Student: The target is a ricin B lectin domain-containing protein from Rhizopogon, and the site is mostly loops, with glutamates scattered among greasy side chains. How does a nanobody cover such a surface without stranding those charges?

The target sequence is: MSAFPSSGVYAIKFVKLGCYAAIPKGENILEGLYRTMEPVAIKWELKYVDESTDERVCTLTDIDSEDCLGVASVQSNMPVQRMSPTQEWKLKRTDEGFAIYQVANDITYAWSLSQAGEPVLISESMPLQSWAFE

The starting nanobody is: QVQLVESGGGLVQPGGSLRLSCAASGITLSNNTVGWYRQAPGKQRELVARSANGNFTLYADSVKGRFTISRDNDKSTVYLQMNSLKPEDTAVYYCNIRIFFEEEGYQEDSWGQGTQVTVSS

Here is the predicted structure of the unmutated complex.
Amino acid sequence: MSAFPSSGVYAIKFVKLGCYAAIPKGENILEGLYRTMEPVAIKWELKYVDESTDERVCTLTDIDSEDCLGVASVQSNMPVQRMSPTQEWKLKRTDEGFAIYQVANDITYAWSLSQAGEPVLISESMPLQSWAFE
Amino acid sequence: QVQLVESGGGLVQPGGSLRLSCAASGITLSNNTVGWYRQAPGKQRELVARSANGNFTLYADSVKGRFTISRDNDKSTVYLQMNSLKPEDTAVYYCNIRIFFEEEGYQEDSWGQGTQVTVSS
């Protein structure tokens, strides 16, 4: 049984590959990168809006800036990126961690990474990918 | 052992075109992220274009619709086609390959020495 993470600061790991959701310095798009790199945004403040249900709603914010993670529109293959104003994300338990997603027109669009070095996109594809808060 | 050599820079009038090339040795391009960055005097190096293996291509907003990154895996060469050039595009342009070692869990960047592009009338 995986407990939901408390509000706090985390690296967000893609469980399948062990790489992290990160934005290289001077860029805006979230990518899958391994640790040991030059300056990247890799620590995210998770802040819950409501913790009273299993459908946890939160924001994810770069600890060094006020920029939040979001999408320009809620549809498949949109990259997760620095956005303003703040957007909300939902967390749902998976077998190995959590899915991070938004819903539009009753469709779930969850963080999806195909391999290291690629952008993190939102996708309606199944199964949901697992992310870990470390 | 990875070496990157850029070419194709030069002086061009506003509205003109240039094609930059980056010849890679010691590595295959497939399965790696390739990109072009630029640095103008007194500024930080910035992303111009990046091509990931999964067919995702990212461009800086300032170059969208004018620049095109491409690669020829057989020639181990990365290209940047630059059209409708503006004085603001004046910079040293650098080729980058990011090599991912998934089993070992890390990546390394390899950079060229750069090629100067000057857009002036």
């Amino acid at each position: 049984m995986s407990a939901f993470p408390s509000s706090g600061v985390y690296a967000i790991k893609f469980v399948k590959l062990g790489c992290y959701a990160a934005i290289p310095k001077g860029e805006n798009i979230l990518e899958g990168l391994y640790r040991t790199m030059e300056p990247v945004a890799i620590k995210w403040e998770l802040k819950y809006v409501d913790e009273s249900t299993d459908e946890r709603v939160c924001t994810l914010t770069d600890i060094d800036s006020e920029d939040c993670l979001g999408v320009a529109s809620v549809q498949s293959n949109m990259p997760v990126q620095r956005m303003s104003p703040t957007q909300e994300w939902k967390l749902k338990r998976t077998d190995e961690g959590f899915a991070i997603y938004q819903v539009a027109n009753d469709i779930t669009y969850a963080w999806s990474l195909s391999q290291a070095g690629e952008p993190v996109l939102i996708s309606e594809s199944m199964p949901l990918q697992s992310w870990a808060f470390e | 052992q990875v070496q990157l050599v850029e070419s194709g820079g030069g002086l061009v009038q506003p509205g003109g075109s240039l094609r930059l090339s980056c010849a890679a040795s010691g590595i295959t391009l497939s399965n790696n992220t390739v990109g072009w960055y630029r640095q103008a005097p007194g500024k930080q190096r910035e992303l111009v274009a990046r091509s990931a293996n999964g067919n995702f291509t990212l461009y800086a907003d300032s170059v969208k619709g004018r620049f095109t990154i491409s690669r020829d895996n057989d020639k181990s060469t990365v290209y940047l086609q630059m059209n409708s050039l503006k004085p603001e595009d004046t910079a040293v342009y650098y080729c980058n390959i990011r090599i991912f070692f998934e089993e070992e869990g890390y990546q390394e960047d390899s950079w060229g020495q750069g090629t100067q592009v000057t857009v002036s009338s």

Tutor: Both chains are numbered sequentially, without antibody numbering. Every structure and outcome here is a likely but unverified prediction from a model, not a measurement.

At the start, the binder's CDR2 pairs R50 with the target's E27 and E31, and lays F56 over the target's P79, P119 and L121. In CDR3, F100 and Q107 meet the target's L33 and Y34. Each variant is compared with the reference, the best design so far.

Student: What comes of editing the binder's CDR2 with A to F at position 52, G to S at 54 and F to Y at 56?

Tutor: This variant is a better predicted binder and becomes the reference. Where alanine only grazed the target, F52 rests against its E31, E118 and P119. S54 keeps the backbone hydrogen bond to the target's E118 and adds another, while Y56 holds P79 and P119 but leaves L121. Filling space and satisfying a carboxylate could both help.

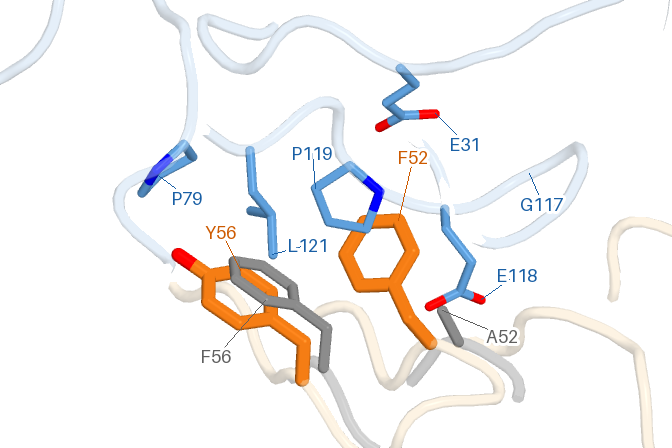
A to F at 52 and F to Y at 56 near the target's E31, P79, E118 and P119, with old side chains gray, new ones orange and target residues blue. These views use one predicted model apiece and draw its polar contacts as dashes; only those that persist from model to model count as bonds in the text.

Student: And R to W at position 50, with S to D at 54?

Tutor: That is a far poorer predicted binder, with no reliable placement on the target. R50 had a salt bridge to the target's E31, and S54 bonded to its E118. Removing a positive charge and adding a negative one probably suits these glutamates badly.

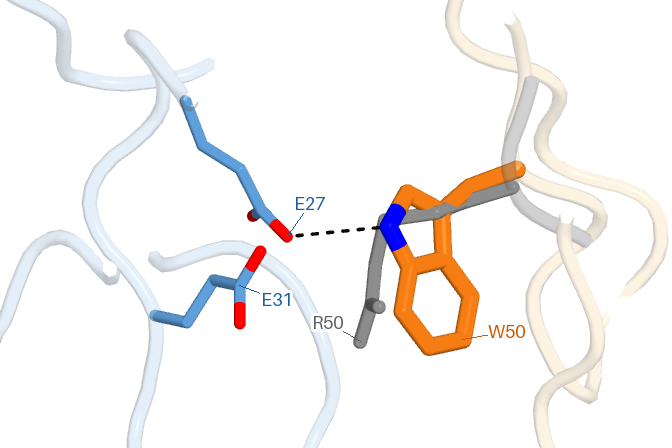
R to W at 50 beside the target's E27 and E31.

Student: What about F to Q at position 52, N to D at 53 and Y to I at 56?

Tutor: The result is a much poorer predicted binder. Q52 bonds to the target's G117 backbone but gives up E31, and I56 loses the target's P79. D53 retains the asparagine's bonds to the target's Q115 and E118. Losing both aromatic rings may cost too much covered surface.

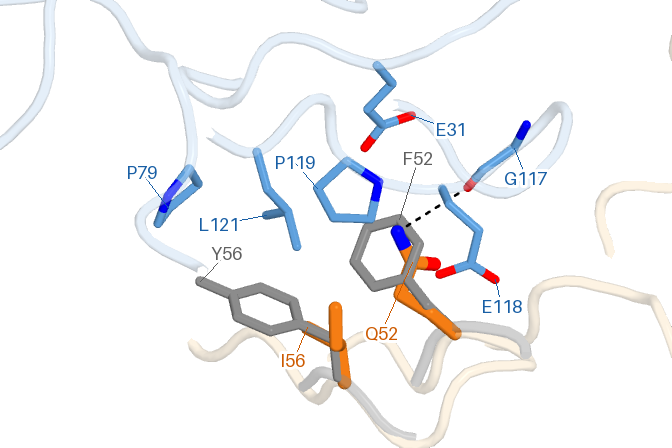
F to Q at 52 and Y to I at 56 near the target's E31, P79, G117 and P119.

Student: Suppose we take T to I at position 33, in CDR1, and S to Y at 54?

Tutor: Predicted binding is about the same. I33 sits more fully against the target's G117. Y54 trades serine's bonds to the target's E118 for contact with its S114, while the binder's N53 gains a bond to E118, perhaps compensating.

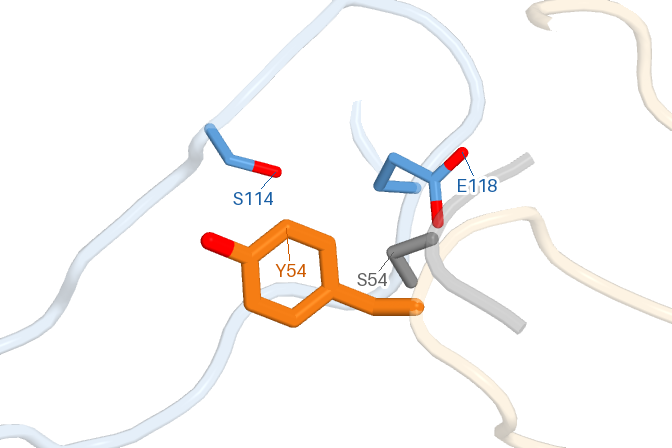
S to Y at 54 with the target's S114 and E118.

Student: In CDR3, how about F to I at position 100, F to Y at 101 and G to S at 105?

Tutor: The variant is neither a better nor a poorer predicted binder. I100 keeps the target's A116 and G117 but releases L33 and Y34, and Y101 makes no lasting contact. S105 now leans on Y34 and the binder's E102 bonds to it, so other residues may take over the ring's job.

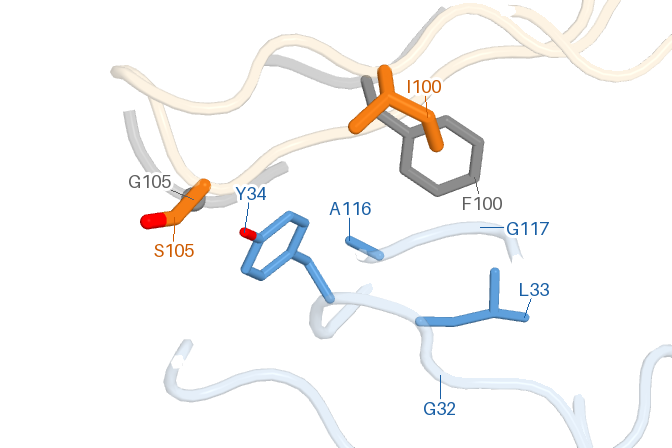
F to I at 100 and G to S at 105 around the target's L33, Y34, A116 and G117.

Student: What follows from N to T at position 31, R to G at 98 and G to W at 105?

Tutor: A far poorer predicted binder, which the model cannot place with confidence. The binder's N31 and G105 were peripheral, whereas R98 formed a salt bridge with the target's E31. That loss is the natural suspect, though the bulky tryptophan could contribute.

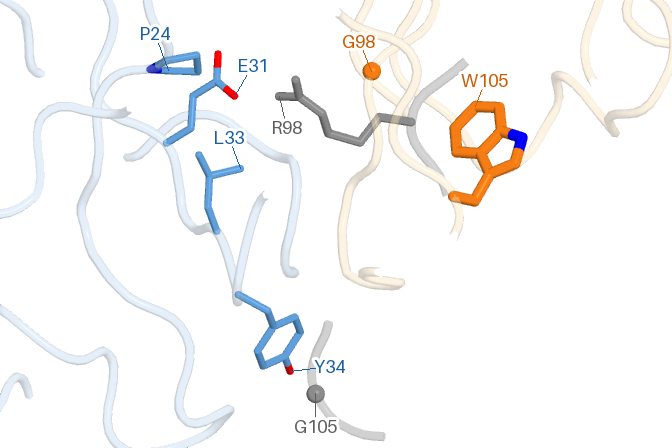
R to G at 98 and G to W at 105 near the target's E31 and Y34.

Student: And T to A at position 33, with N to D at 53?

Tutor: Predicted binding hardly moves. A33 skims the target's G117 as threonine did. D53 loses the bond to the target's Q115 but keeps the backbone bond to E118, suggesting that this side chain matters little.

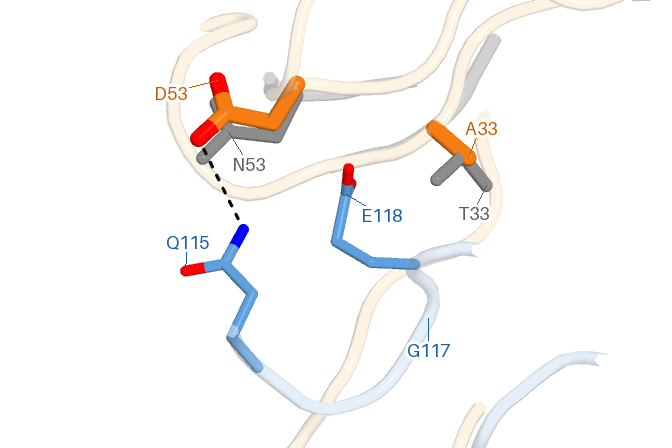
N to D at 53 and T to A at 33 by the target's Q115, G117 and E118.

Student: How do F to W at position 52, S to K at 54 and F to L at 101 fare?

Tutor: Together they make a much poorer predicted binder. W52 additionally reaches the target's I29 and G117 backbone, K54 lies along E118 with only the backbone bond left, and L101 has no stable contact. Elsewhere, the binder's L47 leaves the target's E27, and F100 leaves Y34. The larger side chains may shift the fit.

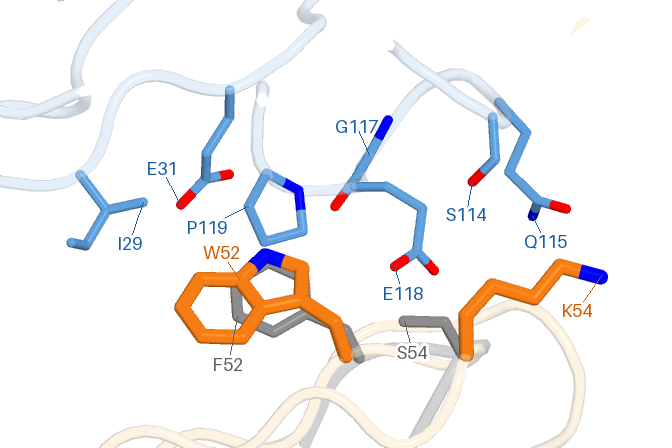
F to W at 52 and S to K at 54 among the target's I29, E31, G117 and E118.

Student: What about F to P at position 52 and Y to R at 106?

Tutor: This one is a poorer predicted binder. P52 no longer reaches the target's E31, and the binder's N53 and S54 each lose a bond to the target's E118. Proline's constrained backbone may distort CDR2. R106, like the tyrosine, only brushes the target's Y34.

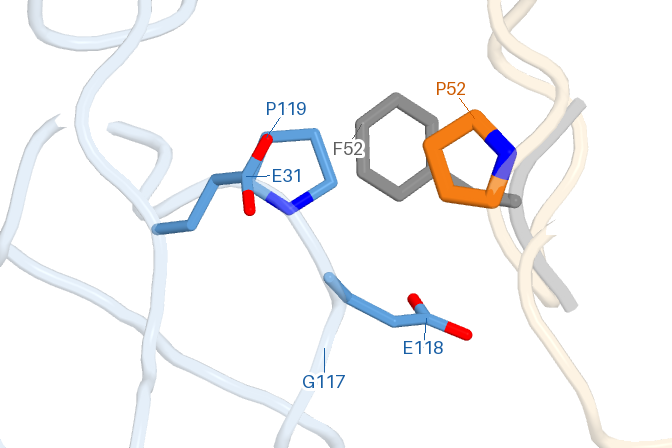
F to P at 52 facing the target's E31, E118 and P119.

Student: Then N to S at position 31, F to H at 100 and G to L at 105?

Tutor: They give a poorer predicted binder. S31 loses a faint contact with the target's Q115, and H100 gives up L33 and Y34, although L105 settles against Y34. Isoleucine at 100 lost the same contacts without a setback, so histidine's polarity may be the trouble.

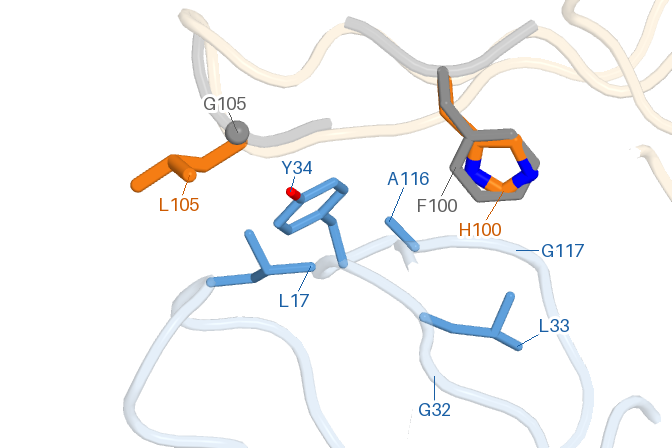
F to H at 100 and G to L at 105 near the target's L33, Y34 and A116.

Student: What happens with R to G at position 50, Y to G at 56 and R to E at 98?

Tutor: The variant is a far poorer predicted binder, and its position on the target is uncertain. Both arginines that paired with the target's E31 are gone, one replaced by a charge likely to repel it. The ring covering the target's P79 and P119 disappears too.

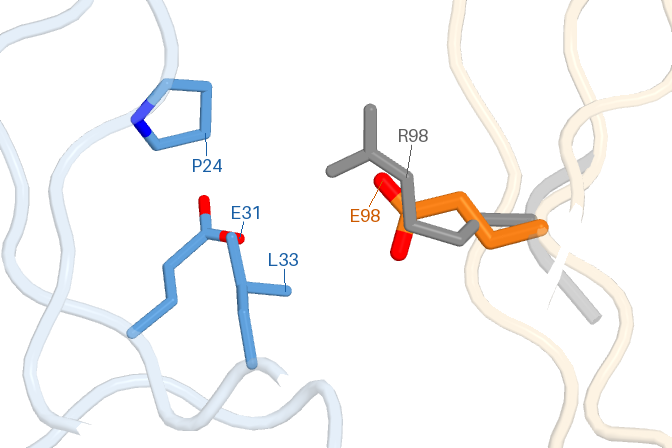
R to E at 98, laid onto the reference's pose, near the target's P24, E31 and L33.

Student: And N to G at position 31, T to N at 33 and G to R at 105?

Tutor: As a predicted binder it roughly equals the reference. G31 stays marginal, N33 bonds to the target's G117 backbone, and R105 lies against its Y34. The binder's R50 loses its bridge to the target's E31, so gains and losses may cancel.

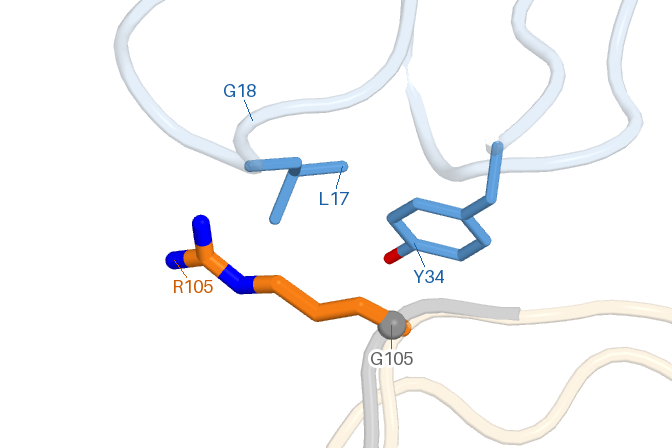
G to R at 105 with the target's L17, G18 and Y34.

Student: What of Y to L at position 56, F to M at 101 and E to D at 102?

Tutor: There is no real change in predicted binding. L56 keeps the target's P119 but loses P79, and M101 finds no steady partner. D102 turns a glancing contact with the target's Y34 into a hydrogen bond. A ring at 56 thus seems dispensable, at least in this combination.

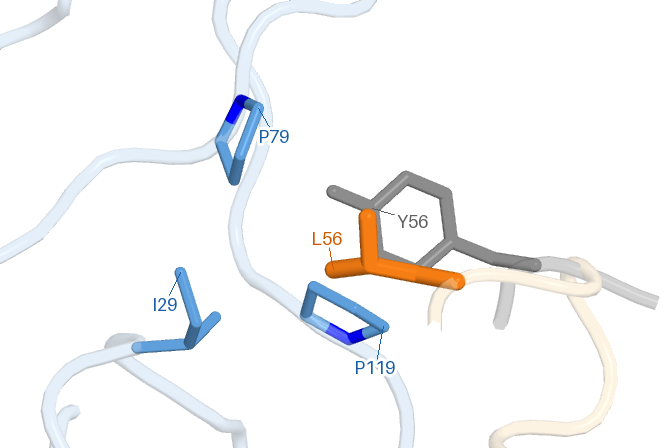
Y to L at 56 near the target's I29, P79 and P119.

Student: How about R to T at position 50, R to I at 98 and Q to F at 107?

Tutor: That makes a far poorer predicted binder, with no dependable bound arrangement. Neither replacement for arginine can pair with the target's E31, and phenylalanine cannot reproduce the glutamine side chain's hydrogen bonding at the target's Y34 backbone. These losses cannot be weighed separately.

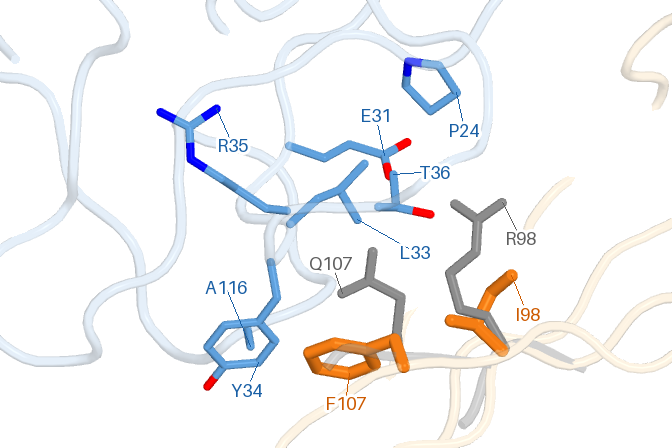
Q to F at 107 and R to I at 98, laid onto the reference's pose, near the target's E31, L33 and Y34.

Student: And F to Y at position 52, with N to A at 53?

Tutor: Here we get a better predicted binder, which becomes the reference. Y52 keeps the phenylalanine's contacts and adds a hydrogen bond to the target's E31, plausibly because a hydroxyl suits a covered carboxylate. A53 drops the bond to the target's Q115 but retains the backbone bond to E118. The binder's E102 also gains a bond to the target's A116 backbone.

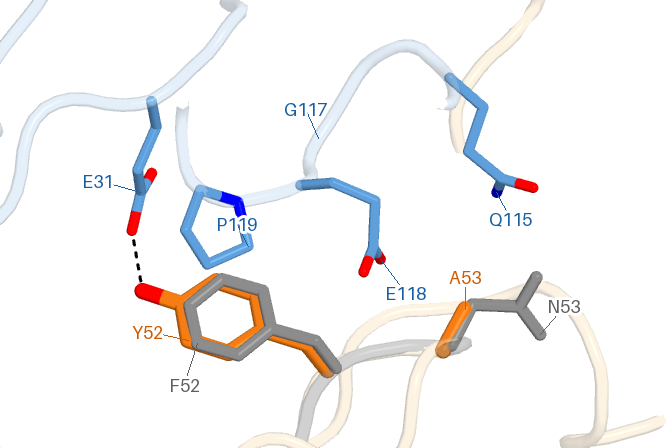
F to Y at 52 and N to A at 53 by the target's E31, Q115 and E118.

Student: What about Y to F at position 52, together with F to L at 100?

Tutor: The pair yields a much poorer predicted binder. F52 cannot hydrogen-bond to the target's E31, and L100 keeps Y34 and A116 but loses L33 and G117. The binder's R98 switches from the target's E38 to E31, while E102 loses its hold on the target's L17 and A116 backbone. Either edit could be responsible.

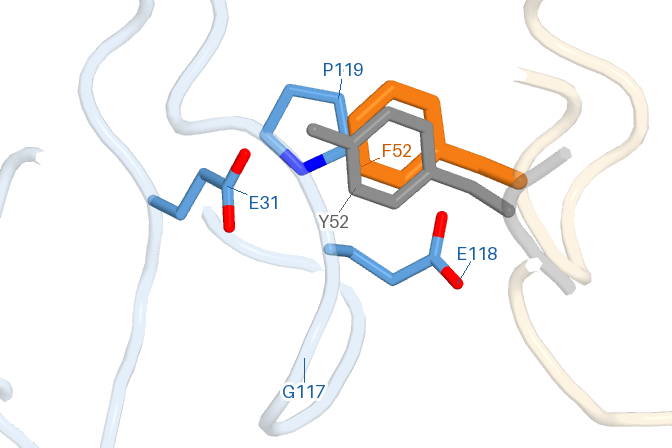
Y to F at 52 near the target's E31, E118 and P119.

Student: And Y to F at position 52 and F to L at 100, plus G to L at 105?

Tutor: It is a poorer predicted binder than the reference, though less severely so. The tyrosine's bond to the target's E31 is again missing, and L100 touches only A116. But L105 covers the target's Y34, and the binder's Q107 gains L33. Only the edit at 105 differs from the previous variant, so it appears to soften the loss.

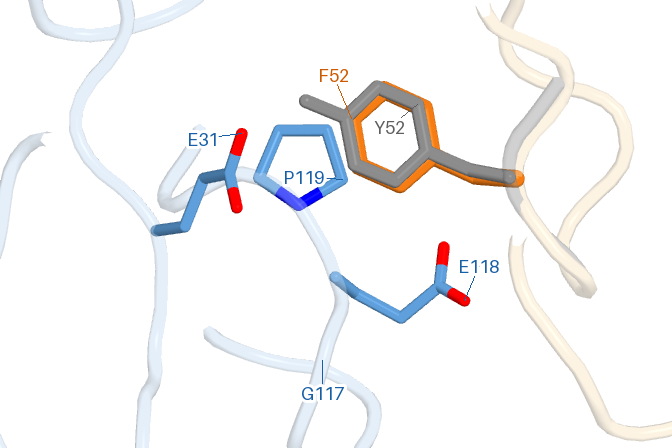
Y to F at 52 with the target's E31, G117, E118 and P119.

Student: What about T to V at position 33, F to L at 100 and G to L at 105?

Tutor: This variant is a better predicted binder and becomes the reference. V33 sits against the target's G117, and L100 retreats to A116. L105 covers the target's Y34 and forms a backbone-to-backbone bond with R35. The binder's R98 leaves the target's E38 for E31 and the G117 backbone. The previous variant has the same leucines, so the advantage over it lies with Y52, V33 or both.

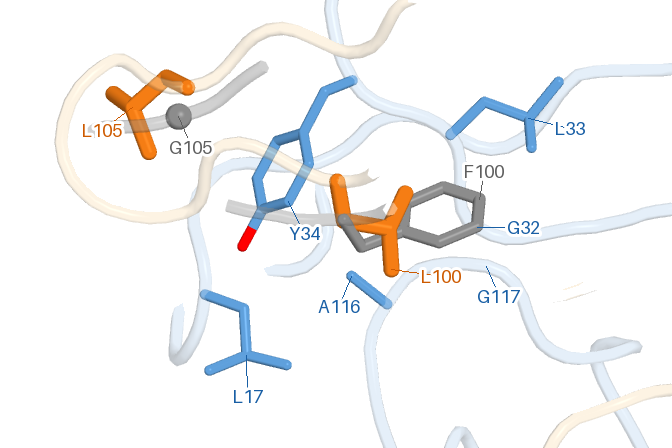
F to L at 100 and G to L at 105 around the target's L33, Y34, A116 and G117.

Student: Which design is best overall?

Tutor: That last one, a far better predicted binder than the start, with a confidently modelled interface.

Its sequence is: QVQLVESGGGLVQPGGSLRLSCAASGITLSNNVVGWYRQAPGKQRELVARSYASNYTLYADSVKGRFTISRDNDKSTVYLQMNSLKPEDTAVYYCNIRILFEEELYQEDSWGQGTQVTVSS

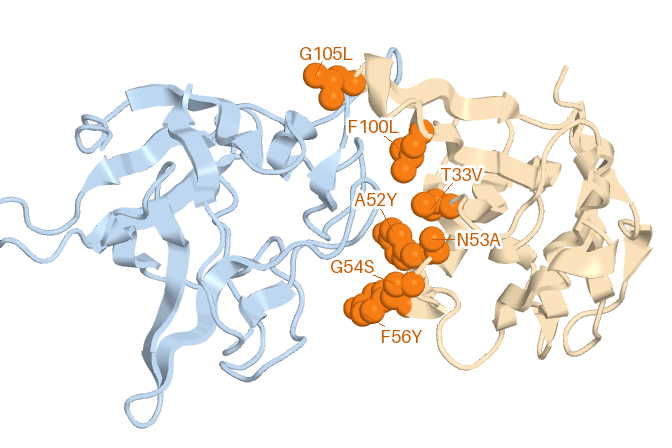
The final complex, with the target pale blue, the binder pale orange and side chains that differ from the start as orange spheres.

Student: So what does this target want from a binder?

Tutor: The predictions favor positive and hydrogen-bonding partners for its glutamates: binder R50 for E27 and E31, R98 for E31, and serine at 54 for E118. They favor tyrosine at 52, which bonds to the target's E31 while covering G117 through P119.

Around these, they favor nonpolar contact from binder V33 on the target's G117, Y56 or leucine on P119, L100 on A116 and L105 on Y34, with Q107 bonding to the backbone of Y34 and R35. Binder positions 53 and 101 appear tolerant.

They disfavor removing either arginine, since every such variant loses a reliable placement. Glutamine, tryptophan or proline at 52 and histidine at 100 also look best avoided, although each appears only alongside other edits.